Nanobody substitutions against methionyl-tRNA formyltransferase

The starting design is a nanobody modelled against a methionyl-tRNA formyltransferase from Alphaproteobacteria, whose sequence here may cover only one domain.

Target: MTGKYWLTALIPAPGAWCEADLGQGPVRLKVLFSELTDHATIAVPGAAIDDRLSIACGDGRVVRLLRLQKPGGKPLSAQDFLAGTPLPEGTQLS

Starting nanobody: QVQLQESGGGLVQPGGSLRLSCAASGSSISNYDVGWYRQAPGKQRELVAAIFSSGTPTYADSVKGRFTISRDNAKNTVYLQMNSLKPEDTAVYYCTALDTTTGTQYWGQGTQVTVSS

Residues are numbered sequentially along each chain, without an antibody numbering scheme. All structures are computed, and each substitution's effect is inferred from a prediction of the interface rather than measured.

The nanobody sits against target loops. Its D33, A50, T96 and L98 gather around target I42, with D33 also hydrogen bonding to target T41 and L98 reaching T41 and A40. Binder L47 and T58 lie against target V44, F52 rests on target I49, and S54 and T56 hydrogen bond to target E89.

1. Q: What does G103D do in the binder's CDR3? A: It is predicted to strengthen binding. Glycine makes no consistent contact with the target, whereas aspartate rests against target A40. Adding a side chain probably extends the interface along this loop. The variant becomes the working design.

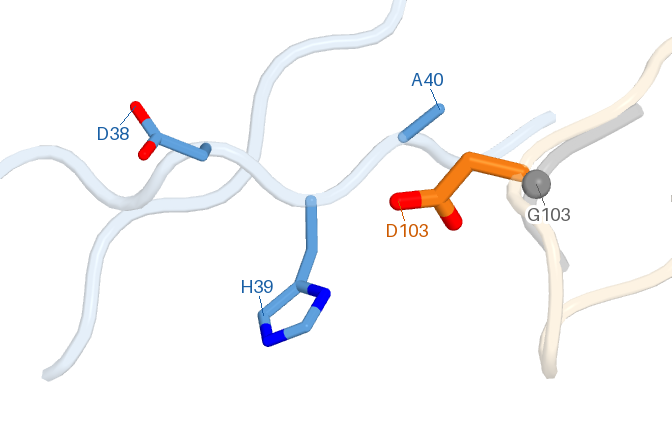
G103D near target D38, H39 and A40, with the old binder laid onto the new pose, the old residue gray, the new one orange and the target's residues blue. The close-ups each come from a single predicted structure, whose polar contacts are dashed; some don't hold up in repeat predictions, and the text doesn't count them.

2. Q: How does T56V in CDR2 fare? A: Predicted affinity is essentially unchanged. In the working design, binder T56 only grazes target E89 and G90, and valine does the same. The two side chains have similar shapes, so the hydroxyl appears dispensable. Threonine stays.

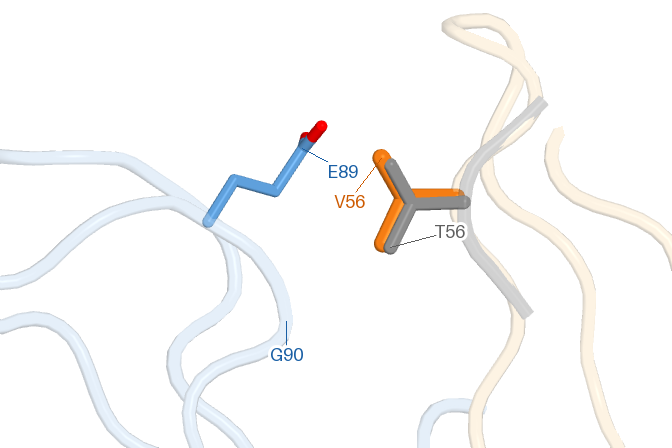
T56V beside target E89 and G90.

3. Q: What follows from F52V in CDR2? A: It is predicted to destabilize the complex severely. Phenylalanine lies against target A43, I49 and E89, while the valine variant cannot be placed reliably on the target. Valine is probably too short to bridge these residues as the broad ring does. F52 is retained.

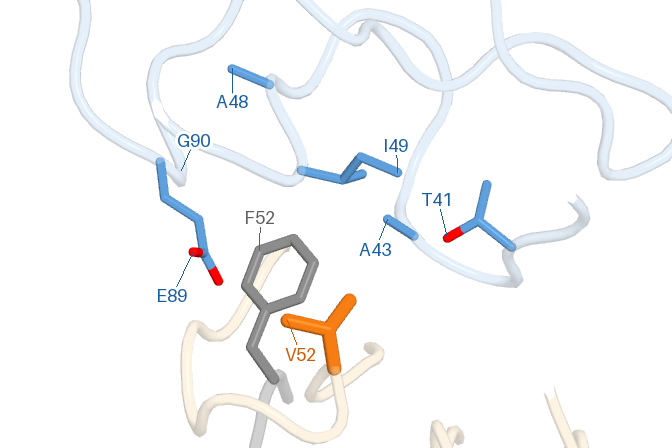
F52V with target A43, I49 and E89.

4. Q: What about T56A in CDR2? A: The modelled interaction gets weaker. Threonine brushes target E89 and G90, but alanine keeps only the faint contact with E89. Since valine is tolerated, the loss may reflect the missing branched bulk. The working design keeps T56.

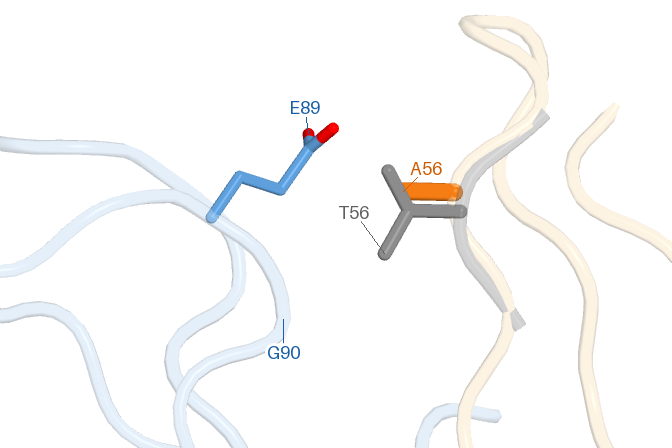
T56A next to target E89 and G90.

5. Q: How does the complex respond to T58F in CDR2? A: Predicted affinity falls sharply. Threonine sits against target V44 and hydrogen bonds to its backbone; with phenylalanine, no dependable binding arrangement emerges. The ring cannot supply that hydrogen bond and may be too large for the space. It is not adopted.

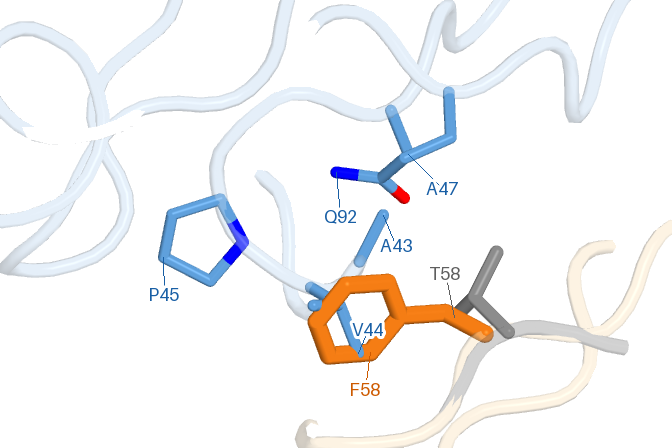
T58F near target A43, V44 and A47, with the variant laid onto the earlier design's pose.

6. Q: What is the effect of Y59F in CDR2? A: The modelled interaction stays about as strong. Either ring makes only glancing contact with target V44, which suggests that the tyrosine hydroxyl contributes little to the interface. Y59 remains.

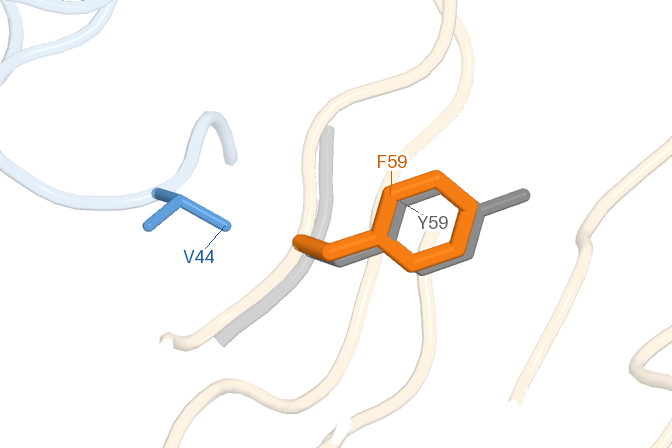
Y59F alongside target V44.

7. Q: What happens with T58N in CDR2? A: It is predicted to stabilize the complex. Asparagine preserves threonine's contact with target V44 and the hydrogen bond to its backbone, and also meets target A43 and A47. Its amide reaches a little farther, apparently covering more of the loop while still satisfying the backbone. N58 joins D103 in the working design.

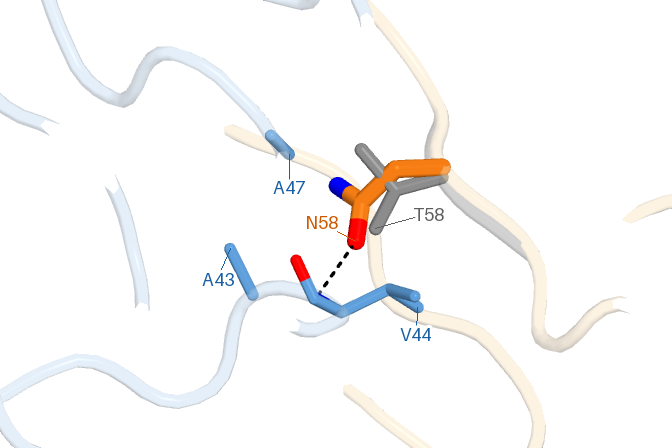
T58N with target A43, V44 and A47.

8. Q: How does G35I in CDR1 turn out? A: It is predicted to weaken binding greatly. Glycine lies just within reach of target I42, and the isoleucine variant has no reliable placement. A branched side chain may take up room that target I42 needs. Glycine is kept.

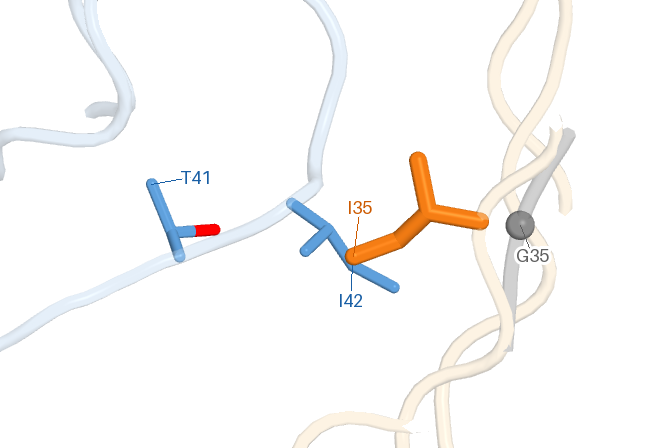
G35I near target T41 and I42, with the variant laid onto the earlier design's pose.

9. Q: What comes of F52Y in CDR2? A: The modelled interaction gets much weaker. Tyrosine keeps phenylalanine's contacts with target A43, I49 and E89 and adds a hydrogen bond to the backbone of target A48, so the contacts do not explain the result. Burying a hydroxyl may cost more than the new bond returns. F52 stays.

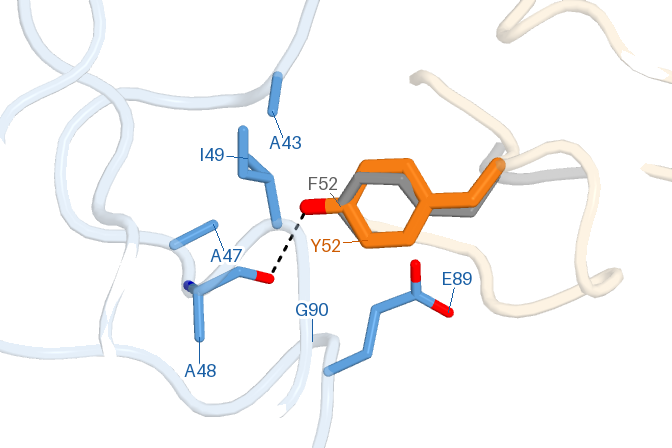
F52Y among target A43, A48, I49 and E89.

10. Q: What does D33Y do in CDR1? A: Predicted affinity drops steeply. Aspartate lies against target I42 in the working design, whereas tyrosine leaves the docking uncertain. The much larger side chain plausibly crowds the target loop. The substitution is set aside.

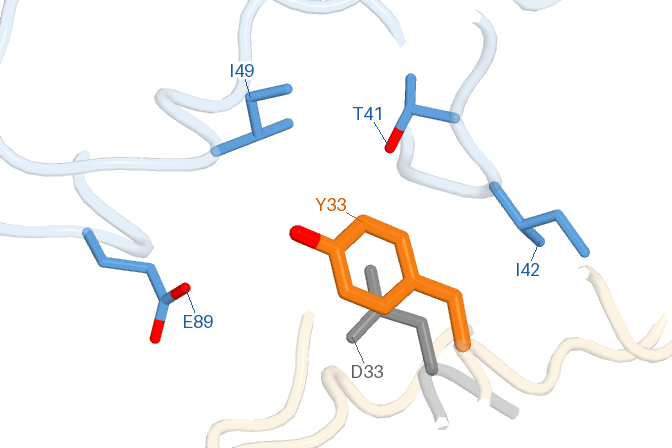
D33Y with target T41, I42, I49 and E89.

11. Q: And F52H in CDR2? A: It is predicted to weaken binding. Histidine trades phenylalanine's packing against target A43, I49 and E89 for a hydrogen bond to E89. Elsewhere, binder D33 gains hydrogen bonds to target T41 and the I42 backbone, binder L47 meets I42, and binder D103 loses its packing against target A40. The new contacts seem not to make up for the nonpolar ring, so phenylalanine remains.

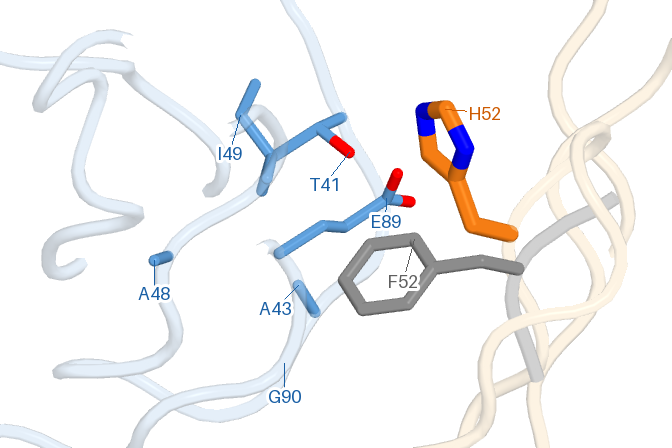
F52H near target A43, I49 and E89.

12. Q: How does A50K in CDR2 fare? A: It is predicted to destabilize the complex greatly. Alanine lightly touches target I42 and A43, while the lysine variant finds no convincing position on the target. A long, charged side chain probably fits poorly in this close, nonpolar space. A50 is retained.

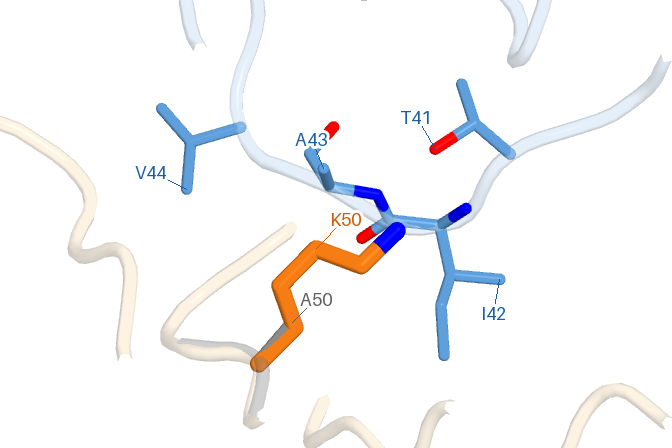
A50K near target I42, A43 and V44, with the variant laid onto the earlier design's pose.

13. Q: What about A50L at the same position? A: Predicted affinity falls a long way. Alanine's slight contact with target I42 and A43 gives way to an unreliable docking. Leucine is uncharged, so size is the likelier problem it shares with lysine. Alanine stays.

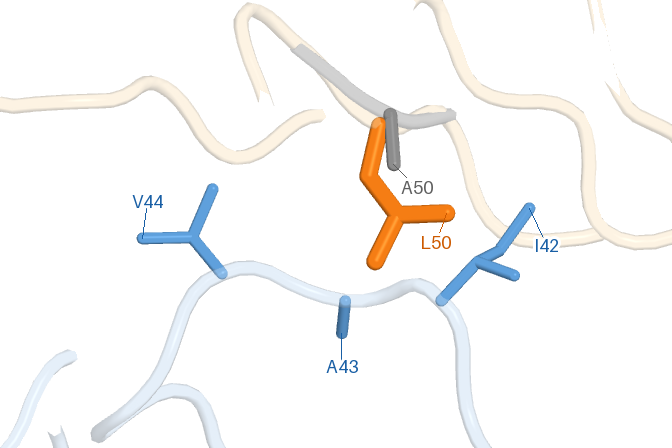
A50L beside target I42, A43 and V44, with the variant laid onto the earlier design's pose.

14. Q: What follows from N58G in CDR2? A: The modelled interaction gets far weaker. Asparagine covers target A43, V44 and A47 and hydrogen bonds to the V44 backbone; glycine merely skims V44. Losing both the packing and the bond probably explains the drop, and extra backbone flexibility may contribute. The working design keeps N58.

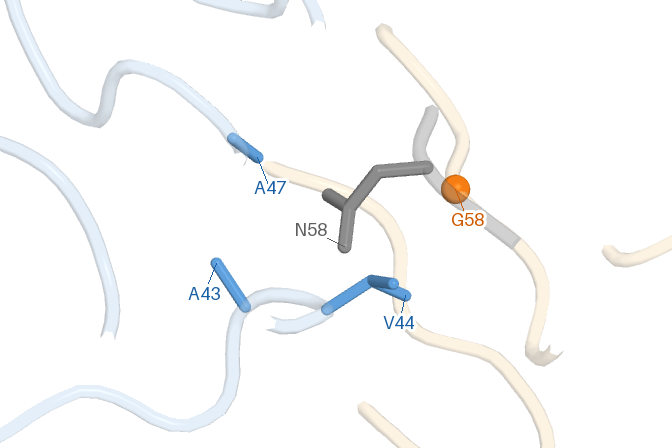
N58G with target A43, V44 and A47.

15. Q: How does the complex respond to L98K in CDR3? A: Predicted affinity falls. Lysine lies along target A40, T41 and I42 just as leucine does. Binder L47 gains contact with I42, but binder D33 loses its packing against I42 and binder D103 against A40. A flexible, charged side chain may suit this largely nonpolar stretch less well and unsettle its neighbours. Leucine is kept.

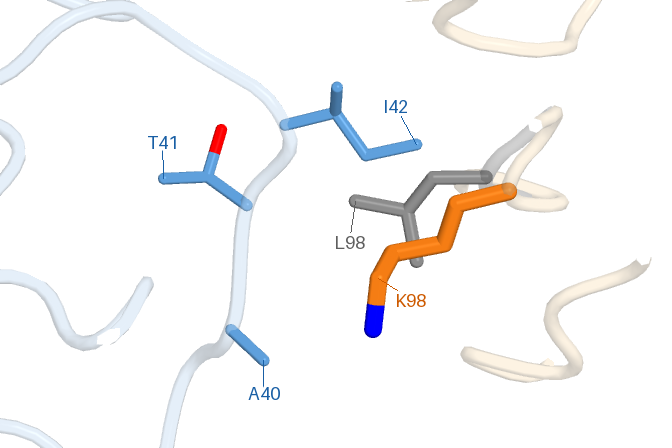
L98K against target A40, T41 and I42.

16. Q: What is the effect of D103R in CDR3? A: It is predicted to destabilize the complex. Aspartate's packing against target A40 is replaced by a hydrogen bond from arginine to the A40 backbone. Binder L98 loses its contact with A40, while binder L47 gains one with target I42. The longer side chain may loosen the fit around A40, and its positive charge could also matter. D103 remains.

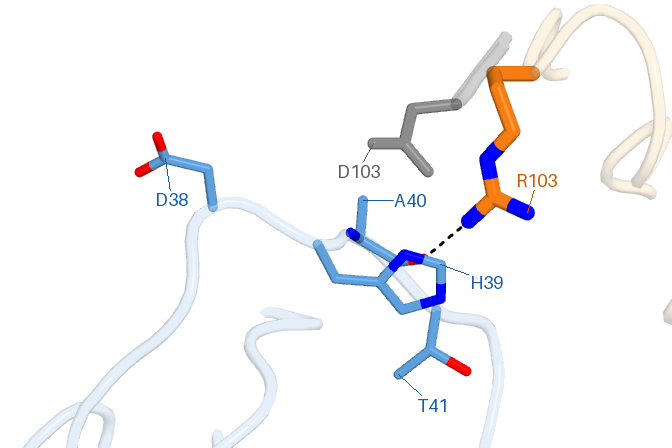
D103R near target D38, H39, A40 and T41.

17. Q: What does T56H do in CDR2? A: The modelled interaction gets weaker. Histidine grazes target E89 and G90 as threonine does, so the contacts offer no explanation. Taken with valine and alanine, the result suggests a preference for a compact, branched side chain. Threonine stays.

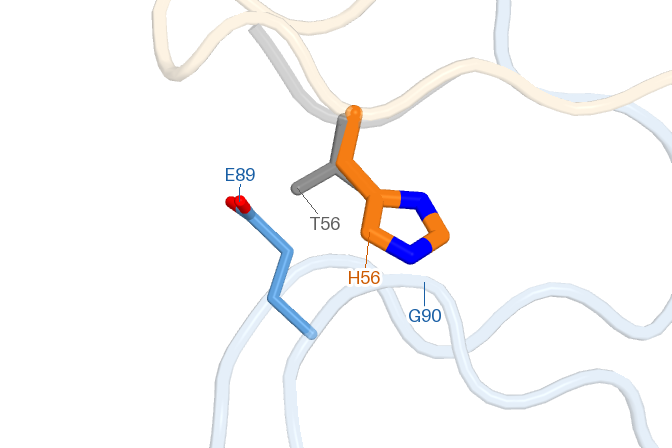
T56H beside target E89 and G90.

18. Q: What happens with T96S in CDR3? A: Predicted affinity rises. Threonine presses against target I42, whereas serine only brushes it. Binder framework residues Y37 and L47 now meet I42, binder D33 loses contact with it, and binder D103 gains a hydrogen bond to target H39. Removing a methyl group may let I42 settle toward the framework. S96 enters the working design.

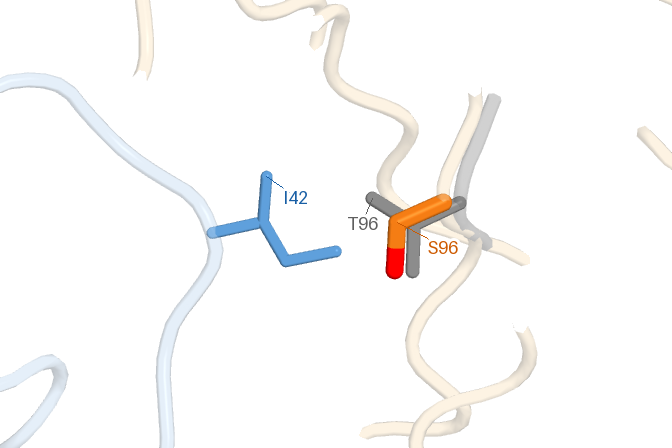
T96S next to target I42.

The best design overall carries T58N, T96S and G103D. It is predicted to bind much more strongly than the starting nanobody, and its interface is modelled with confidence.

Final nanobody: QVQLQESGGGLVQPGGSLRLSCAASGSSISNYDVGWYRQAPGKQRELVAAIFSSGTPNYADSVKGRFTISRDNAKNTVYLQMNSLKPEDTAVYYCSALDTTTDTQYWGQGTQVTVSS

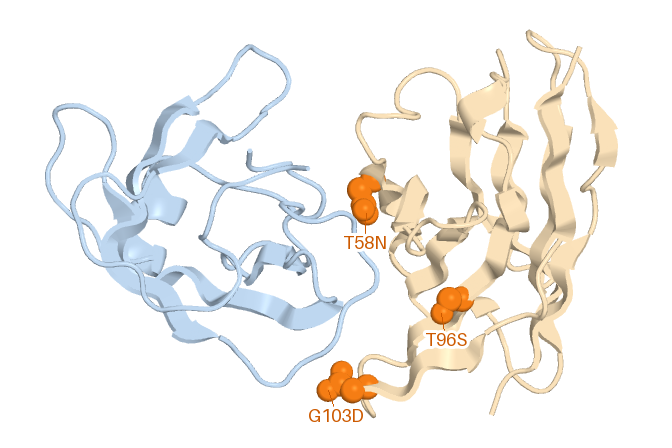
The whole final complex, with the target pale blue, the binder pale orange and the side chains that differ from the start as orange spheres.

The predictions favor a binder that cradles the target loop from H39 to I49 while leaving room for target I42. In the final model, binder Y37, L47, A50, L98 and Q105 surround that isoleucine, and L47 also covers target A43 and V44. Nearby binder positions do best small, with glycine at 35, alanine at 50 and serine at 96. Aspartate is preferred to tyrosine at 33, and leucine to lysine at 98.

In CDR2, the predictions favor phenylalanine at 52, whose nonpolar ring spans target A43, I49 and E89, next to the hydrogen bond from binder S54 to E89. Position 58 suits a modest polar side chain, best of all asparagine, which fits against the loop and hydrogen bonds to the target V44 backbone. Threonine or valine serves at 56, and tyrosine or phenylalanine at 59. In CDR3, aspartate at 103 is favored, lying against target H39 and A40 and hydrogen bonding to both.

The changes to avoid, by these predictions, are added bulk around target I42, a smaller or more polar residue at binder 52, glycine or a large ring at 58, alanine or histidine at 56, and long, positively charged side chains at 50, 98 or 103. An extra hydrogen bond does not by itself raise predicted affinity, as tyrosine and histidine at 52 both show.